Redesigning a minibinder against a Treponema acetyltransferase

The target was a GCN5-related N-acetyltransferase from Treponema. Its binding site combined helices, loops and a short stretch of strand, offering an acidic patch, several arginines and some hydrophobic surface.

Target sequence: MTALPIELIPTADRDFTEIEALYRAAIRHMQETGIDMWDYRRYPSADILRNDIRRRQLFTARHAPSGRIAVCVVLNGECDAQYDTAQWRFPATNPLIVHRLCVHPDFQRYGYGSAVMKHVLNQAETGGYESVRLDAFSRNRPSLAMYEKLGFRKAGEAHGVKGTFYLLEKDCTHSG

The starting binder, 68 residues long: MSEKEEQIELMERYLAERGFMPPEVREEVRRLAEELYDELVARGGEVTDETMRRMAREVQARVYFGYF

Modelled complex:
Amino acid sequence: MTALPIELIPTADRDFTEIEALYRAAIRHMQETGIDMWDYRRYPSADILRNDIRRRQLFTARHAPSGRIAVCVVLNGECDAQYDTAQWRFPATNPLIVHRLCVHPDFQRYGYGSAVMKHVLNQAETGGYESVRLDAFSRNRPSLAMYEKLGFRKAGEAHGVKGTFYLLEKDCTHSG
Amino acid sequence: MSEKEEQIELMERYLAERGFMPPEVREEVRRLAEELYDELVARGGEVTDETMRRMAREVQARVYFGYF
Repeated sequence: MTALPIELIPTADRDFTEIEALYRAAIRHMQETGIDMWDYRRYPSADILRNDIRRRQLFTARHAPSGRIAVCVVLNGECDAQYDTAQWRFPATNPLIVHRLCVHPDFQRYGYGSAVMKHVLNQAETGGYESVRLDAFSRNRPSLAMYEKLGFRKAGEAHGVKGTFYLLEKDCTHSG
Repeated sequence: MSEKEEQIELMERYLAERGFMPPEVREEVRRLAEELYDELVARGGEVTDETMRRMAREVQARVYFGYF
């Protein structure tokens, strides 16, 4: 199996303009393809992204040939109150939470989403996290398929105006 | 400033530090925060950092999931 090599790099204020452009392009693309789950004025907004950068929680991987940002992800230990309703297999005191994973439309189908998540899972295991948790829109079938292949399991649901999100968890006690 | 006002401001700061205070929803966020605080007090709940953080996370969910 051939893995797409990536390096996850924390971001700084100087990266904001390119990061904002990535999220705007991805949101437009999702709307054009019927996956209407994000609204840049509300989430993820400029203020959210700037705070993710300031808190050193937003990471990117670049497409090596072009040097452009191909994918963004936010990693921290925080989540909203709907996460409290899930039946987590591990009542972890130290879960890693994945937010706002977003692949630039120009770089979709290259495997960046999967490559980033494999890197995140390895980092969580070596970093002493008990689990990795996230929410995924129920109508985003490509993302759901990716998470299933990576071994994520559904632990619950969150409900939004646009539809249901699945609350997913992967155990970090396994190597590889 | 009253204890209620202090707790609402701390909750709003928690949200703002994470970018969950877009201009479009600020009035609704404050109204909901005040309602949740009043409901906690009315049922005899304890005002603590933990209960206030939980309320902030409830408001955050409303912003994220589009209920404002």

Binder helix 3 lay against target C79 to D84 and A158 to V161, while helices 1 and 2 reached target R55 and R41, respectively. All structures and binding outcomes here were computed, and none was measured.

1. F65D replaced a helix 3 phenylalanine that rested against target Q82, A158, H159, G160 and F165 and shared a backbone hydrogen bond with V161. Predicted affinity fell far below that of the starting design. The binder could not be placed reliably, probably because a short carboxylate covered little of that surface and brought negative charge near target D80.

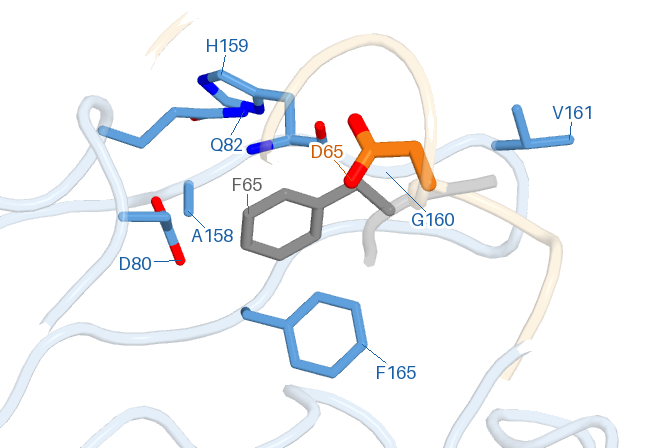
F65D overlaid on the earlier pose, with the old side chain gray, the new one orange and target residues, including Q82, H159 and F165, blue. In every panel, a dashed line is a polar contact in that particular model; the discussion ignores those that don't recur across predictions.

2. Q60K changed a helix 3 glutamine with no consistent target contact. Bearing this mutation, the binder was predicted to bind less strongly. No convincing pose emerged, and the contacts offered no explanation.

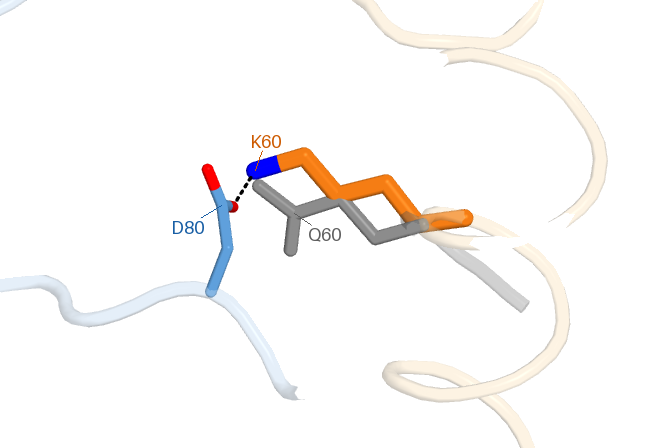
Q60K beside target D80.

3. A61S added a hydroxyl to a helix 3 alanine that sat against target D80. This variant was a far stronger predicted binder and became the working design. S61 hydrogen-bonded to D80, and binder F65 also reached that residue, although R18 and R57 gave up some contacts. Serine likely supplied a partner for the aspartate while remaining small enough to fit.

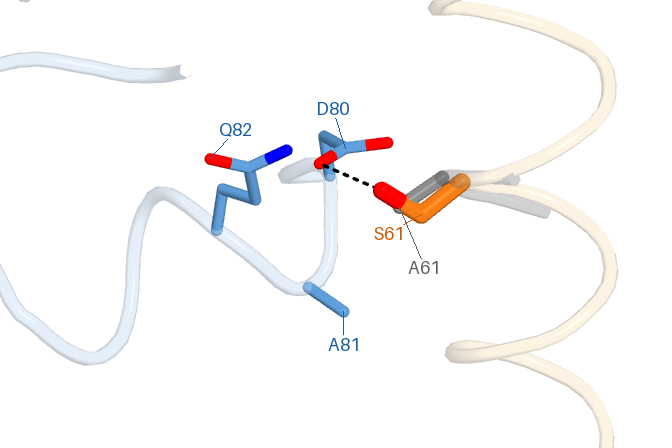
A61S with target D80, A81 and Q82.

4. E24G removed a helix 2 glutamate that lay against target R41 in a salt bridge. The modelled interface became much weaker. G24 made no lasting contact, and binder Y64 and Y67 lost their hydrogen bonds to target D135 and H159. Both the missing charge pair and glycine's tendency to loosen helices may have contributed.

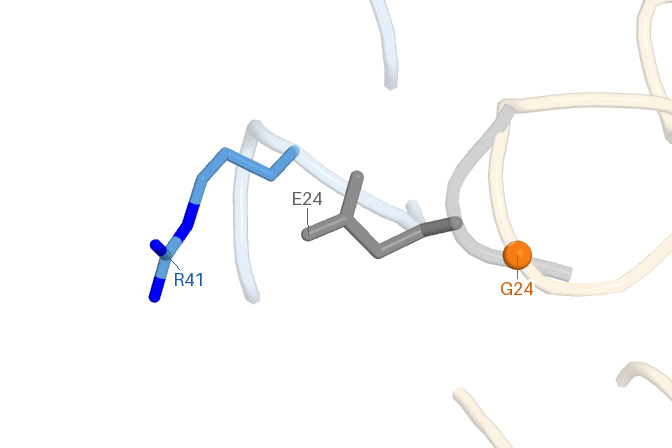
E24G with target R41.

5. Y64W enlarged a helix 3 tyrosine that touched target Y43 and hydrogen-bonded to D135. Computed affinity dropped sharply from that of the working design. There was no dependable pose to inspect, but the bulkier indole may have fitted poorly.

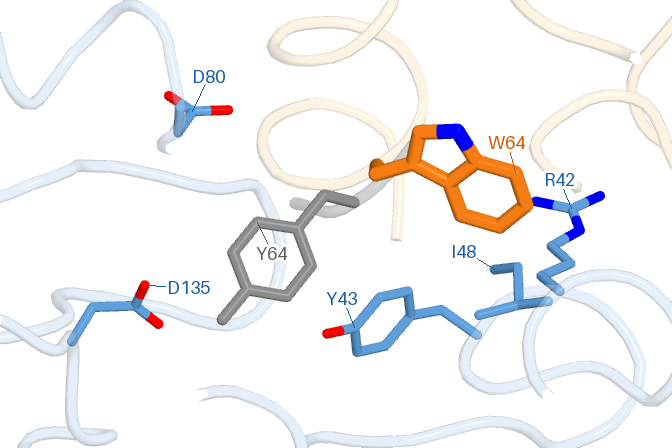
Y64W among target R42, Y43, I48, D80 and D135.

6. R18Y and G66E were made together. R18, in helix 1, sat near the similarly charged target R55, and G66, in helix 3, grazed V161. With both mutations, the binder was expected to bind far less strongly. Its placement became uncertain, so any relief of repulsion from R55 was apparently outweighed, though neither mutation could be blamed individually.

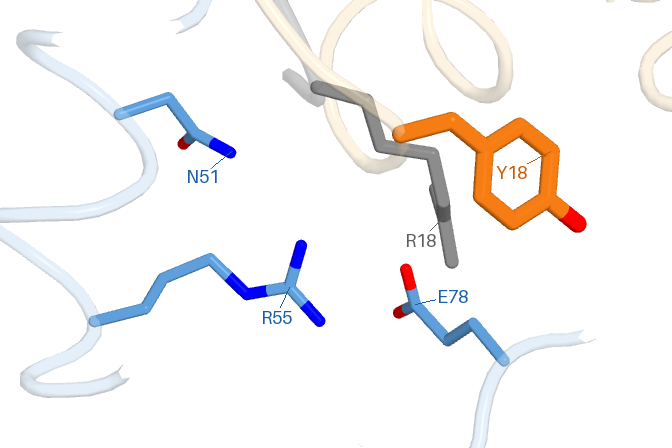
R18Y overlaid on the earlier pose, with target N51, R55 and E78.

7. E17N altered a helix 1 glutamate whose backbone hydrogen-bonded to target N51 and R54. The variant was a much weaker predicted binder than the working design. N17 kept only the R54 bond, while binder Y64 traded target D135 for R42 and F65 lost Q82. Asparagine suits helices less well than glutamate and may have disturbed how the binder sat.

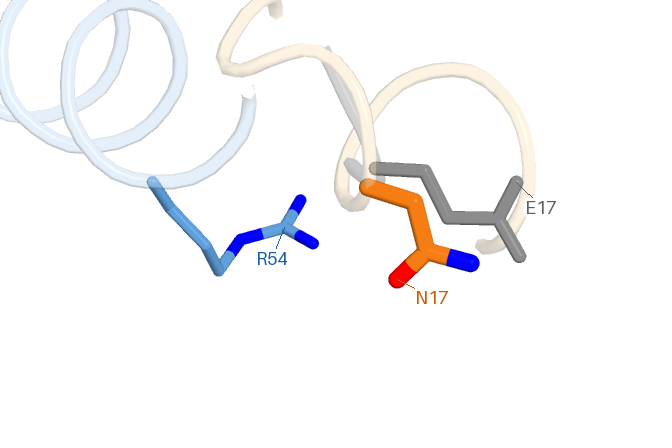
E17N with target R54.

8. Q60K was paired with G66A, at positions where the glutamine had no regular partner and the glycine only brushed target V161. The predicted interface became stronger, and both mutations entered the working design. Neither new side chain gained a contact. Elsewhere, binder R18 settled against target R55 and F68 engaged Y43 and K162, while Y64 lost D135 and E24 no longer lay against R41. Since Q60K had hurt the starting design, helix stabilization by alanine was a plausible cause, but G66A was never tested alone.

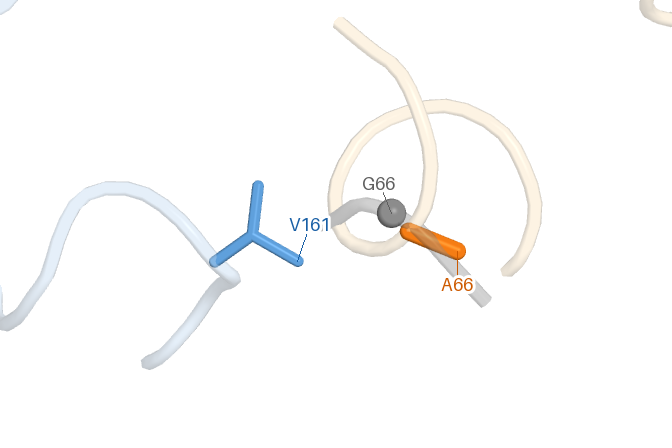
G66A near target V161, with the old binder overlaid on the new pose.

9. F68P replaced the binder's terminal phenylalanine, which leaned on target R42 and Y43 and hydrogen-bonded through its backbone to K162. Predicted affinity diminished. P68 held no stable contact, and binder Y64 and F65 lost target Y43 and Q82, respectively. New interactions, including a salt bridge from binder K60 to target D80, apparently could not make up for the missing ring.

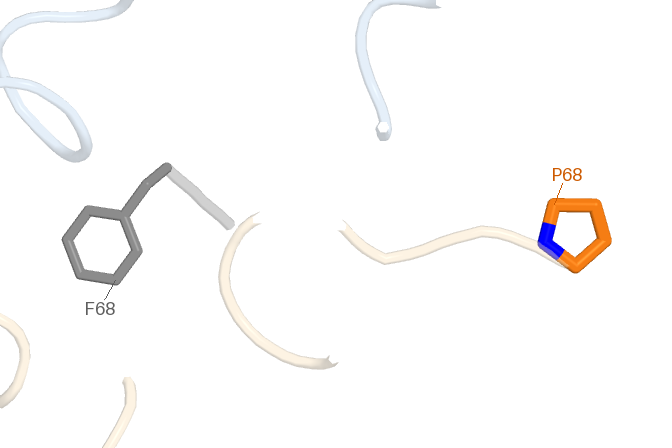
F68P, with the old binder overlaid on the new pose and no target residue near enough to draw.

10. R18K and F65Y came together. R18 lay against target R55 and formed a salt bridge with E78, while F65 covered D80, Q82 and A158 to G160. Carrying this pair, the binder was modelled as binding far more weakly. K18 kept the salt bridge but lost the packing against R55, Y65 kept the old contacts and added F165, and binder F68 lost its bond to K162. These modest changes did not readily explain so large a loss or single out either mutation.

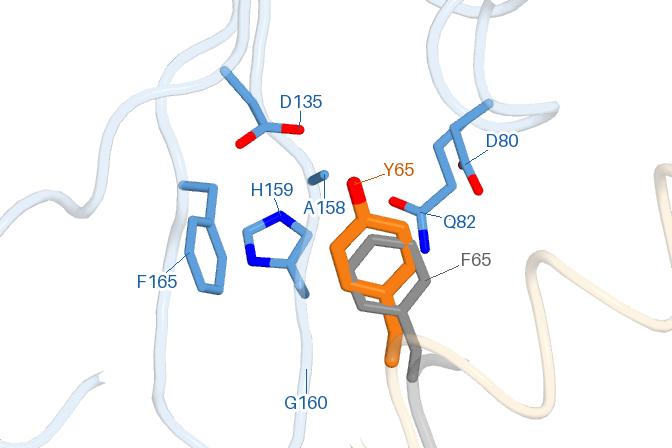
F65Y among target residues including D80, Q82, H159 and F165.

11. E17T and Y64L changed residues that made, respectively, a backbone hydrogen bond to target R54 and a contact with Y43. The double mutant was a far weaker binder in the prediction. No trustworthy pose was found. Threonine, like asparagine before it, may have suited helix 1 poorly, but the leucine's share was unknown.

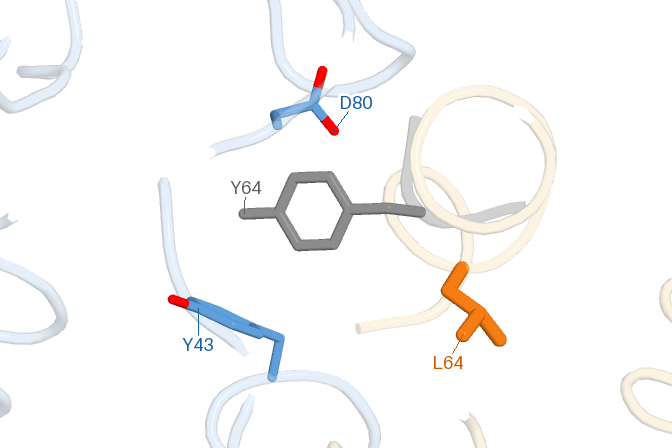
Y64L overlaid on the earlier pose, with target Y43 and D80.

12. F65D was made in the current working design, where the ring spanned target D80, Q82 and A158 to G160. The computed interface became much weaker. D65 touched only G160 and V161, the binder shifted, and its hydrogen bonds to target R54 and K162 disappeared. As in design 1, a short acidic side chain seemed ill suited to the neighborhood of D80.

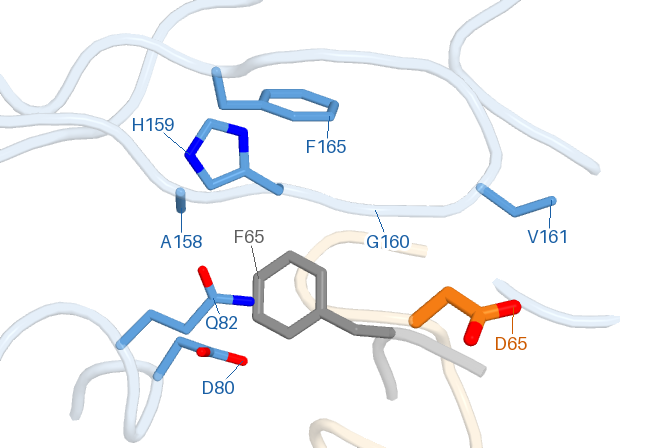
F65D with target residues including D80, Q82, G160 and V161.

13. Y64V and F65R replaced adjacent aromatics, the first lying on target Y43 and the second across D80, Q82 and A158 to G160. Predicted affinity improved, and both mutations were carried forward. V64 only skimmed D80, G160 and V161, R65 lay along Q82 and H159, and binder F68 lost its bond to K162. Arginine's length may have preserved packing while its charge complemented the acidic patch, although no salt bridge appeared and the valine's contribution could not be separated.

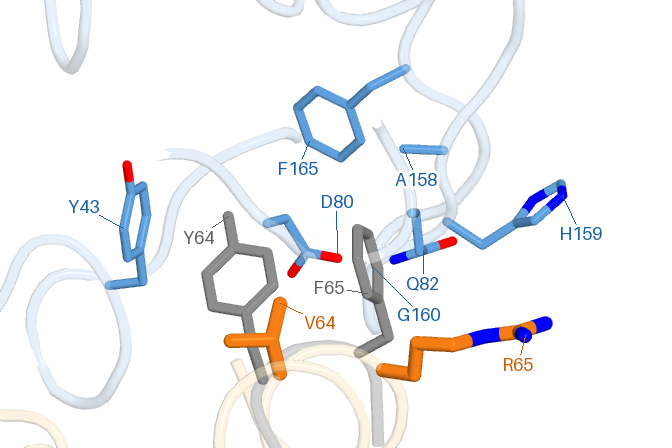
Y64V and F65R with target residues including Y43, D80, Q82 and H159.

14. R65F and F68P changed the arginine lying on target Q82 and H159 and the phenylalanine touching R42, Y43 and I48. With these substitutions, the binder was predicted to bind much less strongly. It adopted a shifted pose, with F65 against D80, D135, A158, H159 and F165, and P68 at W38 and F165. Losing the terminal ring probably mattered, as in design 9, though R65F may have added to the damage.

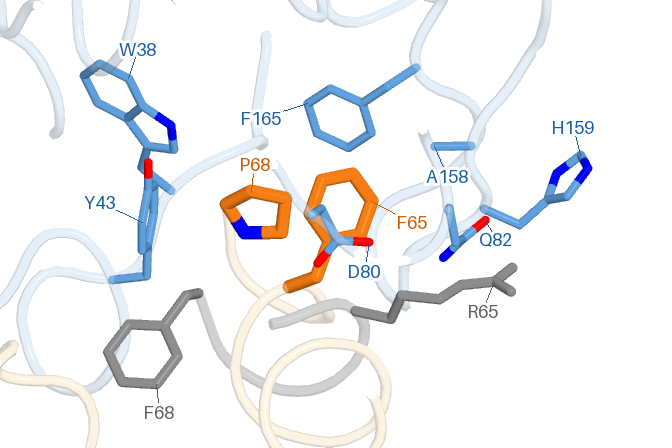
R65F and F68P, with the old binder overlaid on the new pose, near target residues including W38, Y43, H159 and F165.

15. A66Q lengthened a helix 3 alanine in glancing contact with target V161. The variant was about equal to the working design in predicted binding and was not kept. Q66 touched V161 just as lightly, suggesting that the extra length found nothing useful to engage.

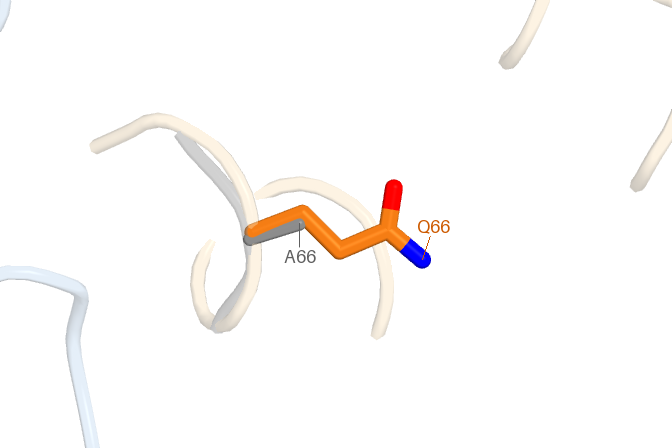
A66Q, with no target residue near enough to draw.

The best overall was design 13, carrying Q60K, A61S, Y64V, F65R and G66A. Its interface was modelled with confidence, and it was predicted to bind far better than the starting design.

Final sequence: MSEKEEQIELMERYLAERGFMPPEVREEVRRLAEELYDELVARGGEVTDETMRRMAREVKSRVVRAYF

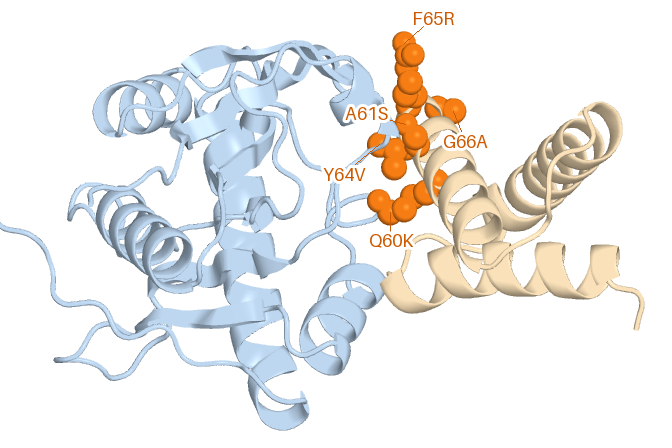
The final complex, with the target pale blue, the binder pale orange and side chains that differ from the start as orange spheres.

Taken together, the predictions favored a helix 3 that met the target's acidic patch with hydrogen-bond donors and positive charge. The clearest evidence was for a small hydroxyl at binder position 61, bonded to target D80. Binder R57, never varied, bonded to the backbone of target C79 and D80 and paired with D84. Position 65 suited a large side chain against target Q82 and H159, either phenylalanine alongside Y64 or, better, arginine alongside V64. Binder F68 and the unvaried F20 laid aromatic rings on target Y43 and I48, and binder R18 paired with target E78. K60 and A66 helped as a pair despite making little contact.

The predictions also favored keeping the binder's glutamates at 17 and 24, where residues less suited to a helix fared badly. They argued against aspartate at 65, tryptophan at 64 and proline in place of the terminal phenylalanine.